Variants of a minibinder against a tail protein

Target, a tail protein or possibly one domain of it: MTNGKQFNLGGLMLDLQLNGKAILNIEKRLGTSIMSLYMGGNGGVVLPATNKLLIVLQGANQTHGITDKDMIGGFEKYLEAGNTPMDLNNVIQELLDEAGFFGKKKDDTKTDGELAETTLDGEPTEVTDPEETL

Starting binder, 70 residues: SLEAELRRRIARLKRRIRKSLPASSEDYERLIFAANFIGRLVERNDELEALEKFDRLLKALERQFEEAIQ

A model of the two together, with the target as the first chain:
């Protein structure tokens, strides 16, 4: 199948992939979208509480049998080894990008060379949606 | 265009962060993470309303950077 991102969390070898089922389960457990963890209510990018990071990682993990207790223990060993929670955020950002949370390959659909009639700034020549011209 | 402007500001901000903060510092890591986060949003979206939102995110990040280097 696809190769998940391998990640060693304090001795736990995780096989991380944000597929559709993982996303739905994670967001159900979070009570909100994964992206909203990083986007503060007043428009800043924020870093989520650590327990939220572990929820995302556990849900993205494709190997079975990893419990909440396992994740907590792995995280403790991860810190004892001198690692930081920031690397968890970086891993999650990569997973989000792969899953299309930042936008899905809009670069590939832009066609800004020929059809977009990239005059000054790729503006308002109607090929598809009027809102692209607005 | 606003998209091009945002990309240039993000690149400049990342260069300033790298010059001004130790690469191992928590501020460096947090600010670089946020800059990359906004950068991915800008790279994937070209609608004006979205870009205006990302502009606000970037302005907030720029303020955080200025606070961190004091």
């Amino acid at each position: 199948m696809t190769n998940g991102k391998q990640f060693n969390l304090g001795g736990l070898m995780l096989d991380l992939q944000l597929n559709g089922k993982a996303i739905l389960n994670i967001e159900k457990r979070l009570g909100t979208s994964i992206m909203s963890l990083y986007m503060g209510g007043n428009g800043g990018v924020v870093l989520p509480a650590t327990n939220k990071l572990l929820i995302v990682l556990q849900g993205a993990n494709q190997t079975h049998g990893i419990t909440d207790k396992d994740m907590i223990g792995g995280f403790e060993k991860y810190l004892e080894a001198g690692n930081t929670p920031m690397d968890l955020n970086n891993v999650i950002q990569e997973l989000l990008d792969e899953a299309g949370f930042f936008g899905k390959k809009k670069d590939d659909t832009k066609t800004d060379g020929e059809l977009a009639e990239t005059t000054l700034d790729g503006e308002p020549t109607e090929v598809t949606d009027p809102e692209e011209t607005l | 265009s606003l998209e091009a402007e945002l990309r240039r500001r993000i690149a400049r901000l990342k260069r300033r962060i790298r010059k001004s903060l130790p690469a191992s510092s928590e501020d460096y890591e947090r600010l670089i993470f946020a800059a990359n986060f906004i950068g991915r949003l800008v790279e994937r979206n070209d609608e004006l309303e979205a870009l205006e939102k990302f502009d606000r995110l970037l302005k907030a990040l720029e303020r955080q950077f200025e606070e961190a280097i004091q």

The site combines helical residues of the target, including M35, Y38, M86, N89, Q93 and D97, with two loops, one around V45 and L47 and the other around F102. The starting binder lays its second helix across this surface. Binder F33 and F37 sit among largely nonpolar side chains, while binder R40 and R44 reach the acidic D97 of the target.

All structures here are computed, and every effect on binding comes from a calculation rather than an experiment. Each variant is built on the baseline, the best design up to that point, and compared with it.

R44->Y replaces a second-helix arginine that forms a salt bridge with target D97 and rests against target F102 and G103. The variant is a poorer predicted binder, so R44 stays. In a shifted pose, the tyrosine hydrogen-bonds to D97 and lies along the target loop from F102 to K105. The wider contact apparently does not make up for the lost charge pair.

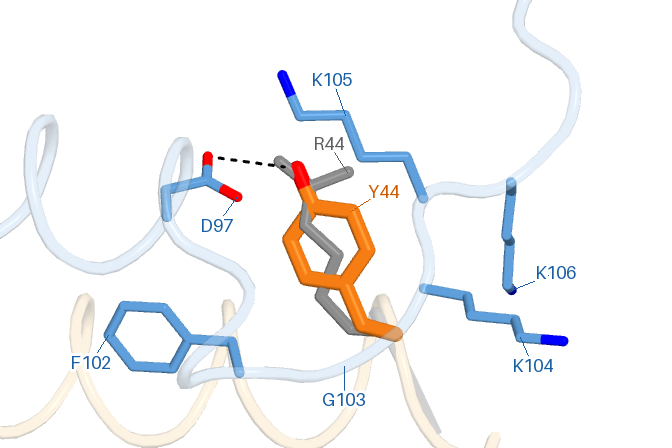
R44->Y near target D97 and F102 to K106, with the old binder laid onto the new pose, the old side chain in gray, the new one in orange and target residues in blue. Throughout, dashed lines are the polar contacts of just the one model drawn; a bond that most other predictions lack is treated as absent in the text.

E3->K reverses a charge in the binder's first helix, at a position with no lasting hold on the target. The modelled interface improves, and K3 joins the baseline. The lysine finds no stable partner either, and although the pose shifts, the contacts do not explain the gain.

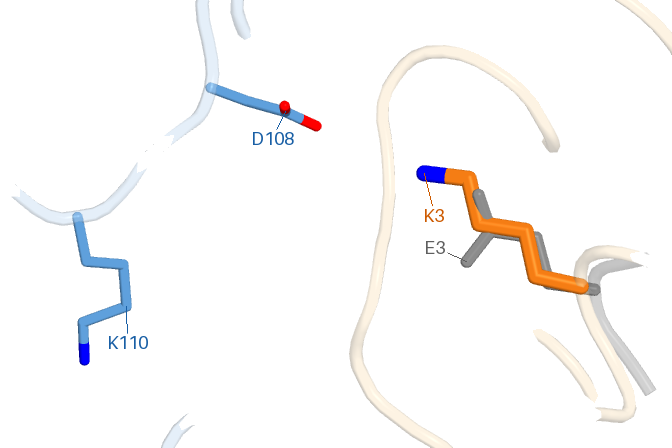
E3->K, shown with target D108 and K110.

E29->I/L41->Y alters two widely spaced positions on the binder's second helix, where E29 leans on target M86 and L41 on target F102. The modelled interaction gets much weaker, and neither swap is kept. Each new side chain retains its partner, but the binder moves: its F33 loses target M86 and N90, and its I38 loses target V45. The cost may lie in this reseating of the helix, which cannot be assigned to either swap alone.

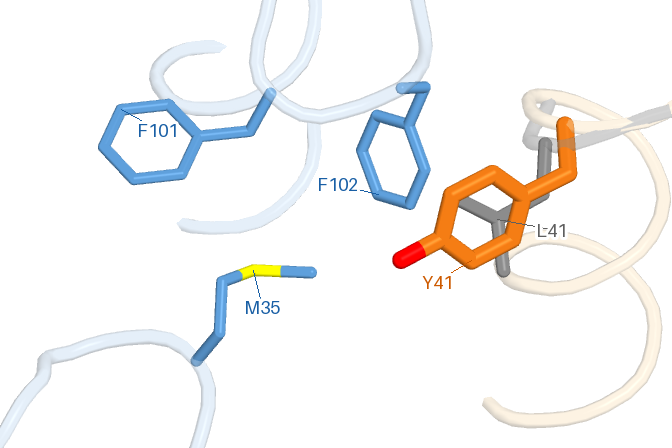
L41->Y, shown with target M35, F101 and F102.

R30->F/F33->V adds an aromatic ring at one position of the second helix and removes one a turn away. In the baseline, binder R30 touches target L47, while binder F33 spreads across a patch that includes target Y38, V45, L47, M86, N89 and Q93. The pair is predicted to improve binding, and both swaps are carried forward. F30 covers target V45, V46 and L47, and the smaller V33 keeps L47 and N89. Nearby, binder E29 gains a hydrogen bond to the backbone of target M86, and binder I32 comes against that methionine. Binder R40 gives up a hydrogen bond to target Q93 and gains contact with E94. A ring plausibly suits the nonpolar loop better than a charged side chain, and valine may let the helix settle closer, but the two effects are not separated.

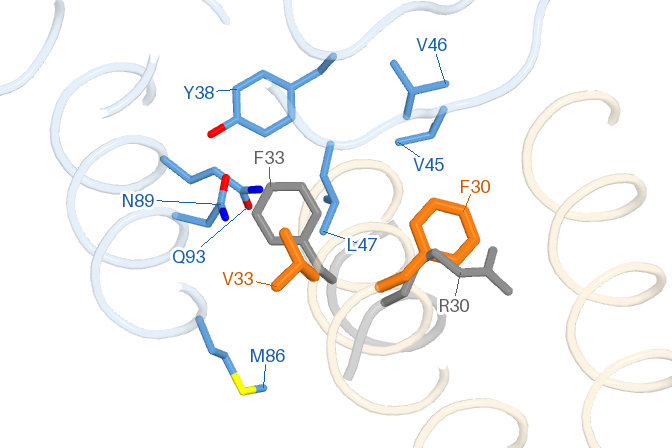
R30->F/F33->V among target Y38, V45, V46, L47, M86, N89 and Q93.

L57->M/A60->I lies in the binder's third helix, where L57 touches target M39 and G44 and A60 has no regular partner. The result is a better predicted binder and becomes the baseline. M57 only grazes target G43 and V45, whereas I60 sits against G43 and G44; binder F30 loses its contact with target V46. Glycines leave the backbone exposed, so a larger nonpolar side chain at position 60 may cover this loop well, though either swap could be responsible.

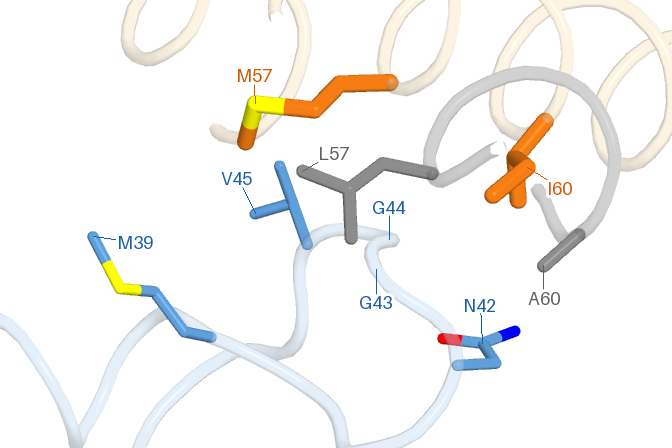
L57->M/A60->I beside target M39 and N42 to V45.

R15->K exchanges one positive residue for another in the first helix, where the arginine makes no consistent target contact. The swap is predicted to be harmless but brings no gain, so R15 remains. The lysine likewise stays out of the interface, which probably accounts for the result.

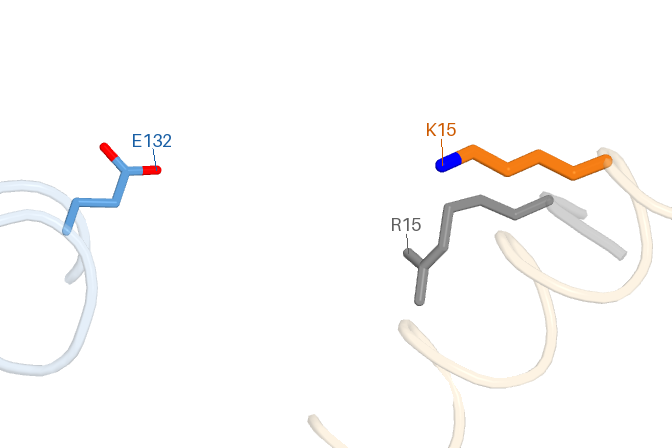
R15->K, shown with target E132.

E29->H puts an imidazole ring in place of the binder glutamate that lies against target M86. The modelled interface is about as good as before, and the baseline stands. Histidine touches target T84 as well as M86, while binder I32 loses M86, so the small changes may cancel.

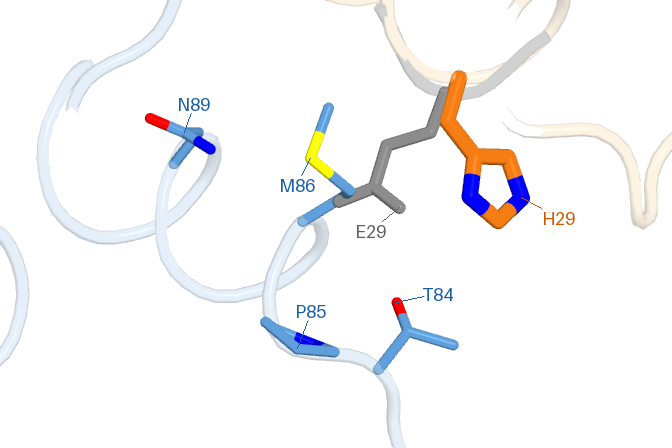
E29->H near target T84, P85, M86 and N89.

R7->Q removes a positive charge from a first-helix position with no persistent target contact. Predicted binding is essentially unchanged, and the swap is left out. Glutamine does not engage the target either, suggesting that this charge matters little.

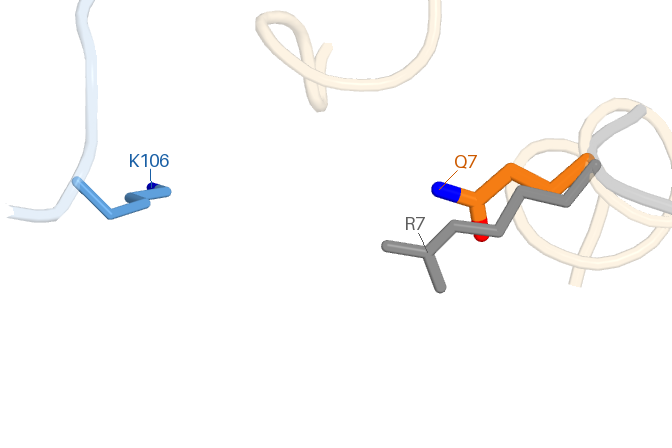
R7->Q, shown with target K106.

A34->Q/E43->K changes two second-helix residues: A34, which sits against target V45, and E43, which has no settled target contact. The modelled interface deteriorates sharply, and both swaps are dropped. Q34 still touches V45 and hydrogen-bonds to its backbone, while K43 just brushes target T111. However, the pose shifts, binder F30 comes off V45, and binder R40 loses its close packing with target D97. A likely reading is that glutamine is too large for the space alanine fills, although the charge reversal could also contribute.

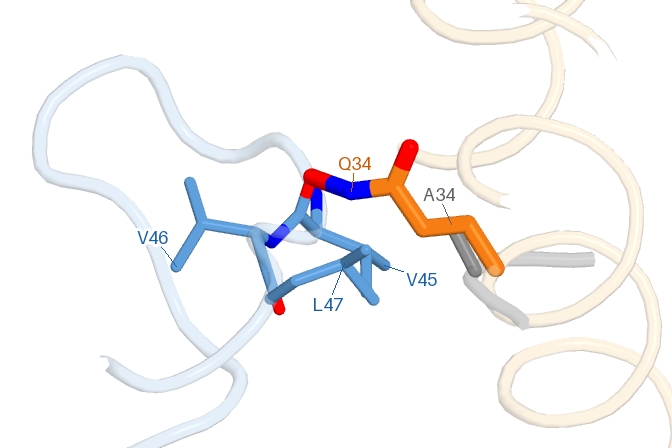
A34->Q beside target V45, V46 and L47.

E29->Q turns the binder acid resting on target M86 into a neutral amide of similar shape. The modelled interaction holds at about the same strength, and E29 is retained. Glutamine keeps the M86 contact, which suggests, as histidine does, that a negative charge is not needed here.

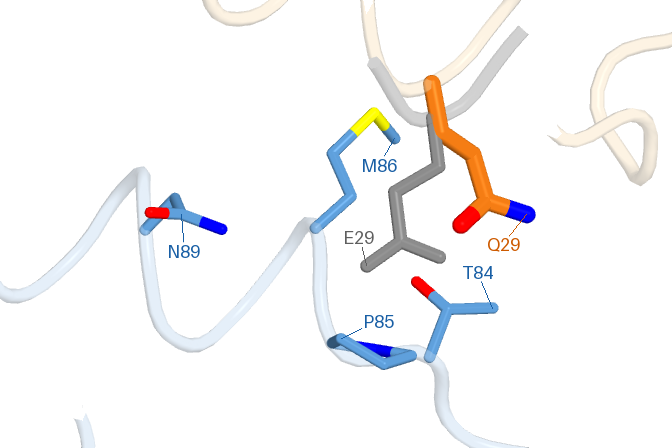
E29->Q near target T84, P85, M86 and N89.

R44->E reverses the charge of the binder arginine paired with target D97. In the current baseline, that arginine also touches target F102 and G103 and shares a backbone hydrogen bond with target K104. The swap is predicted to impair binding and is not adopted. Glutamate still meets F102 and G103, but the salt bridge and backbone bond are gone, and its negative charge sits close to that of D97. Taken with the tyrosine variant, this points to positive charge as the useful feature at position 44.

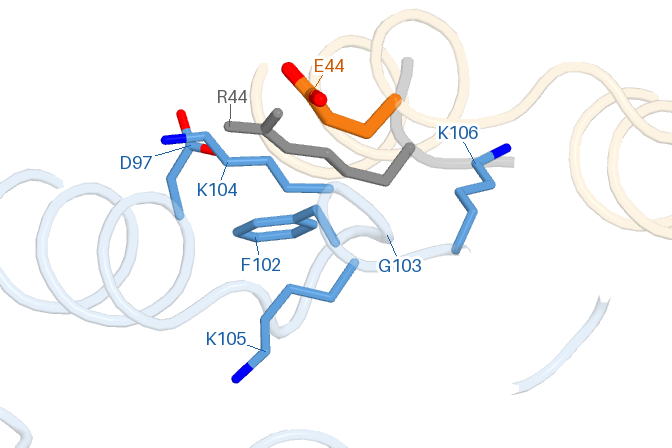
R44->E near target D97 and the loop from F102 to K106.

I32->V trims one carbon from a second-helix side chain that contacts target M86. The variant is about as good a predicted binder as the baseline, which keeps I32. Valine still reaches M86, so the extra carbon seems dispensable.

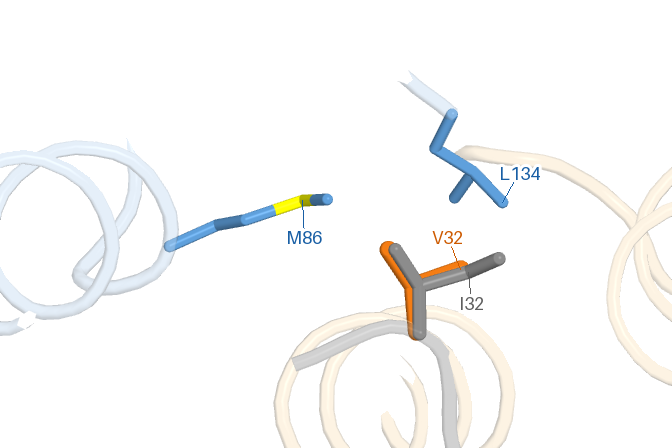
I32->V, shown with target M86 and L134.

L41->M replaces the binder's branched leucine against target F102 with a more flexible nonpolar chain. There is little change in the modelled interface, and leucine stays. Methionine meets the same ring and presumably offers it a similar hydrophobic surface.

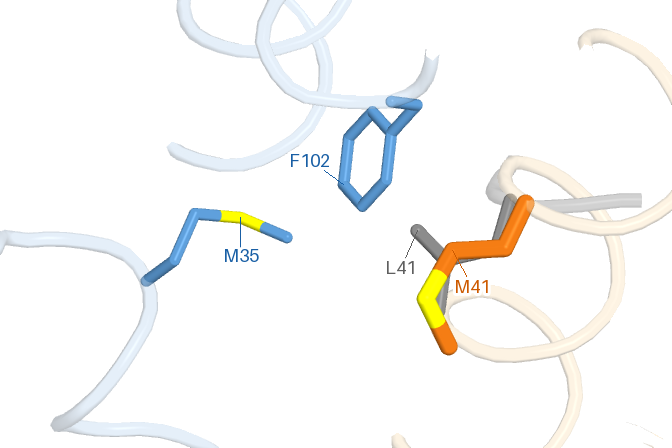
L41->M near target M35 and F102.

R15->E places an acid in the first helix, at an arginine with no sustained target contact. The swap is predicted to be neutral and is not carried forward. Glutamate also has no regular partner, so this position appears indifferent to the sign of its charge.

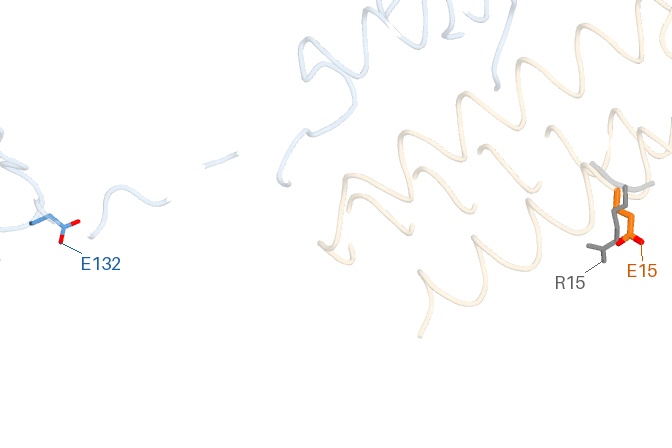
R15->E, shown with target E132.

I38->P/R40->D falls within the binder's second helix. I38 touches target V45, and R40 forms a salt bridge with target D97 while lying against target Q93, E94 and F102. This is a far poorer predicted binder, and the baseline is unchanged. The variant cannot be placed on the target with confidence, so its contacts are unknown. Proline tends to break a helix, and aspartate would bring negative charge toward E94 and D97; either or both could explain the loss.

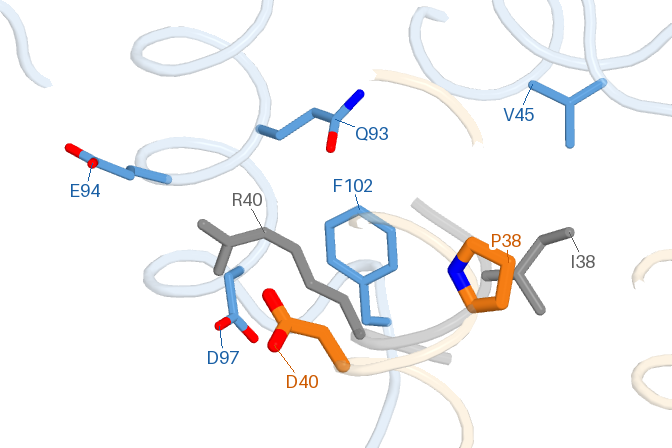
I38->P/R40->D, with the variant laid onto the earlier design's pose beside target V45, Q93, E94, D97 and F102.

L41->F introduces an aromatic ring where the binder leucine meets target F102. The modelled interaction is neither clearly stronger nor weaker, and L41 is kept. Phenylalanine touches target M35 as well as F102, with no evident benefit. Since a ring fits here, aromatic bulk alone is unlikely to explain the E29->I/L41->Y result, leaving the tyrosine hydroxyl, the isoleucine or their combination as possible causes.

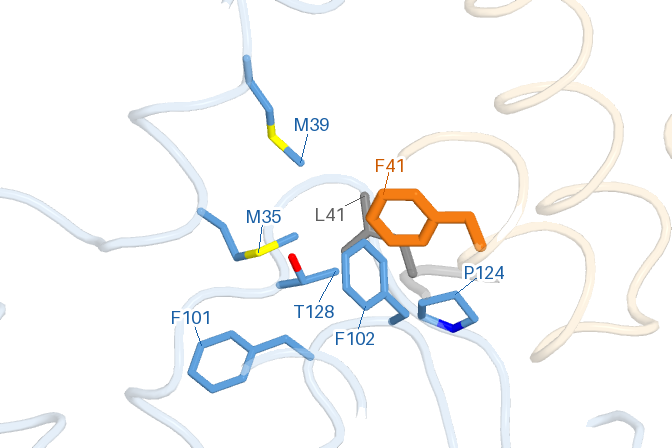
L41->F, shown with target M35, M39, F101 and F102.

The best design overall carries E3->K/R30->F/F33->V/L57->M/A60->I. It is a far better predicted binder than the start, and its interface is modelled with confidence.

Final binder: SLKAELRRRIARLKRRIRKSLPASSEDYEFLIVAANFIGRLVERNDELEALEKFDRMLKILERQFEEAIQ

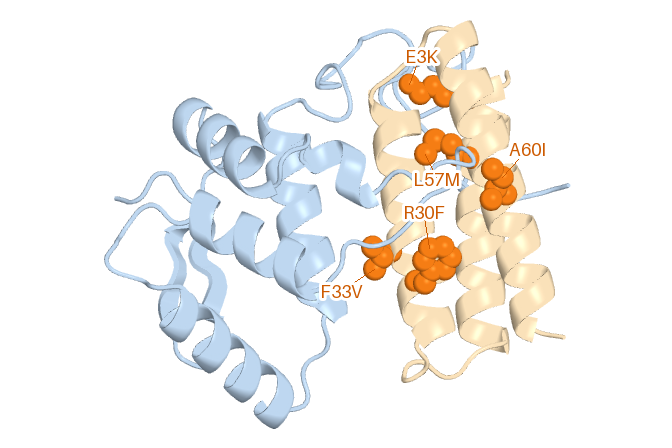
The whole final complex, with the target in pale blue, the binder in pale orange and side chains that differ from the start as orange spheres.

Against this target, the predictions favor an unbroken helix with a mostly nonpolar face and positive charge toward one end. Binder F30, V33, A34 and I38 cover the target's V45 and L47 loop, with an aromatic at 30 and a smaller residue at 33 favored as a pair. Binder F37 spans target M35, Y38, V45, Q93 and F102, although no variant tests it. Binder R40 and R44 both pair with target D97, and the case for a positive side chain is clearest at 44, which is varied on its own. On the third helix, M57 and I60 are favored together, with I60 against the target's G43 and G44. K3 is also favored, for no reason visible in the contacts.

The predictions leave more freedom at the edges. Binder position 41 accepts leucine, methionine or phenylalanine against target F102. Beside target M86, position 29 accepts glutamate, glutamine or histidine, and position 32 isoleucine or valine. The swaps tried at binder positions 7 and 15 make little difference. The predictions argue against losing the positive charge at 44 and against pairing I29 with Y41. On the less certain evidence of double swaps, they also argue against a large residue at 34, a proline within the contact helix, and an acid at 40 facing the target's E94 and D97.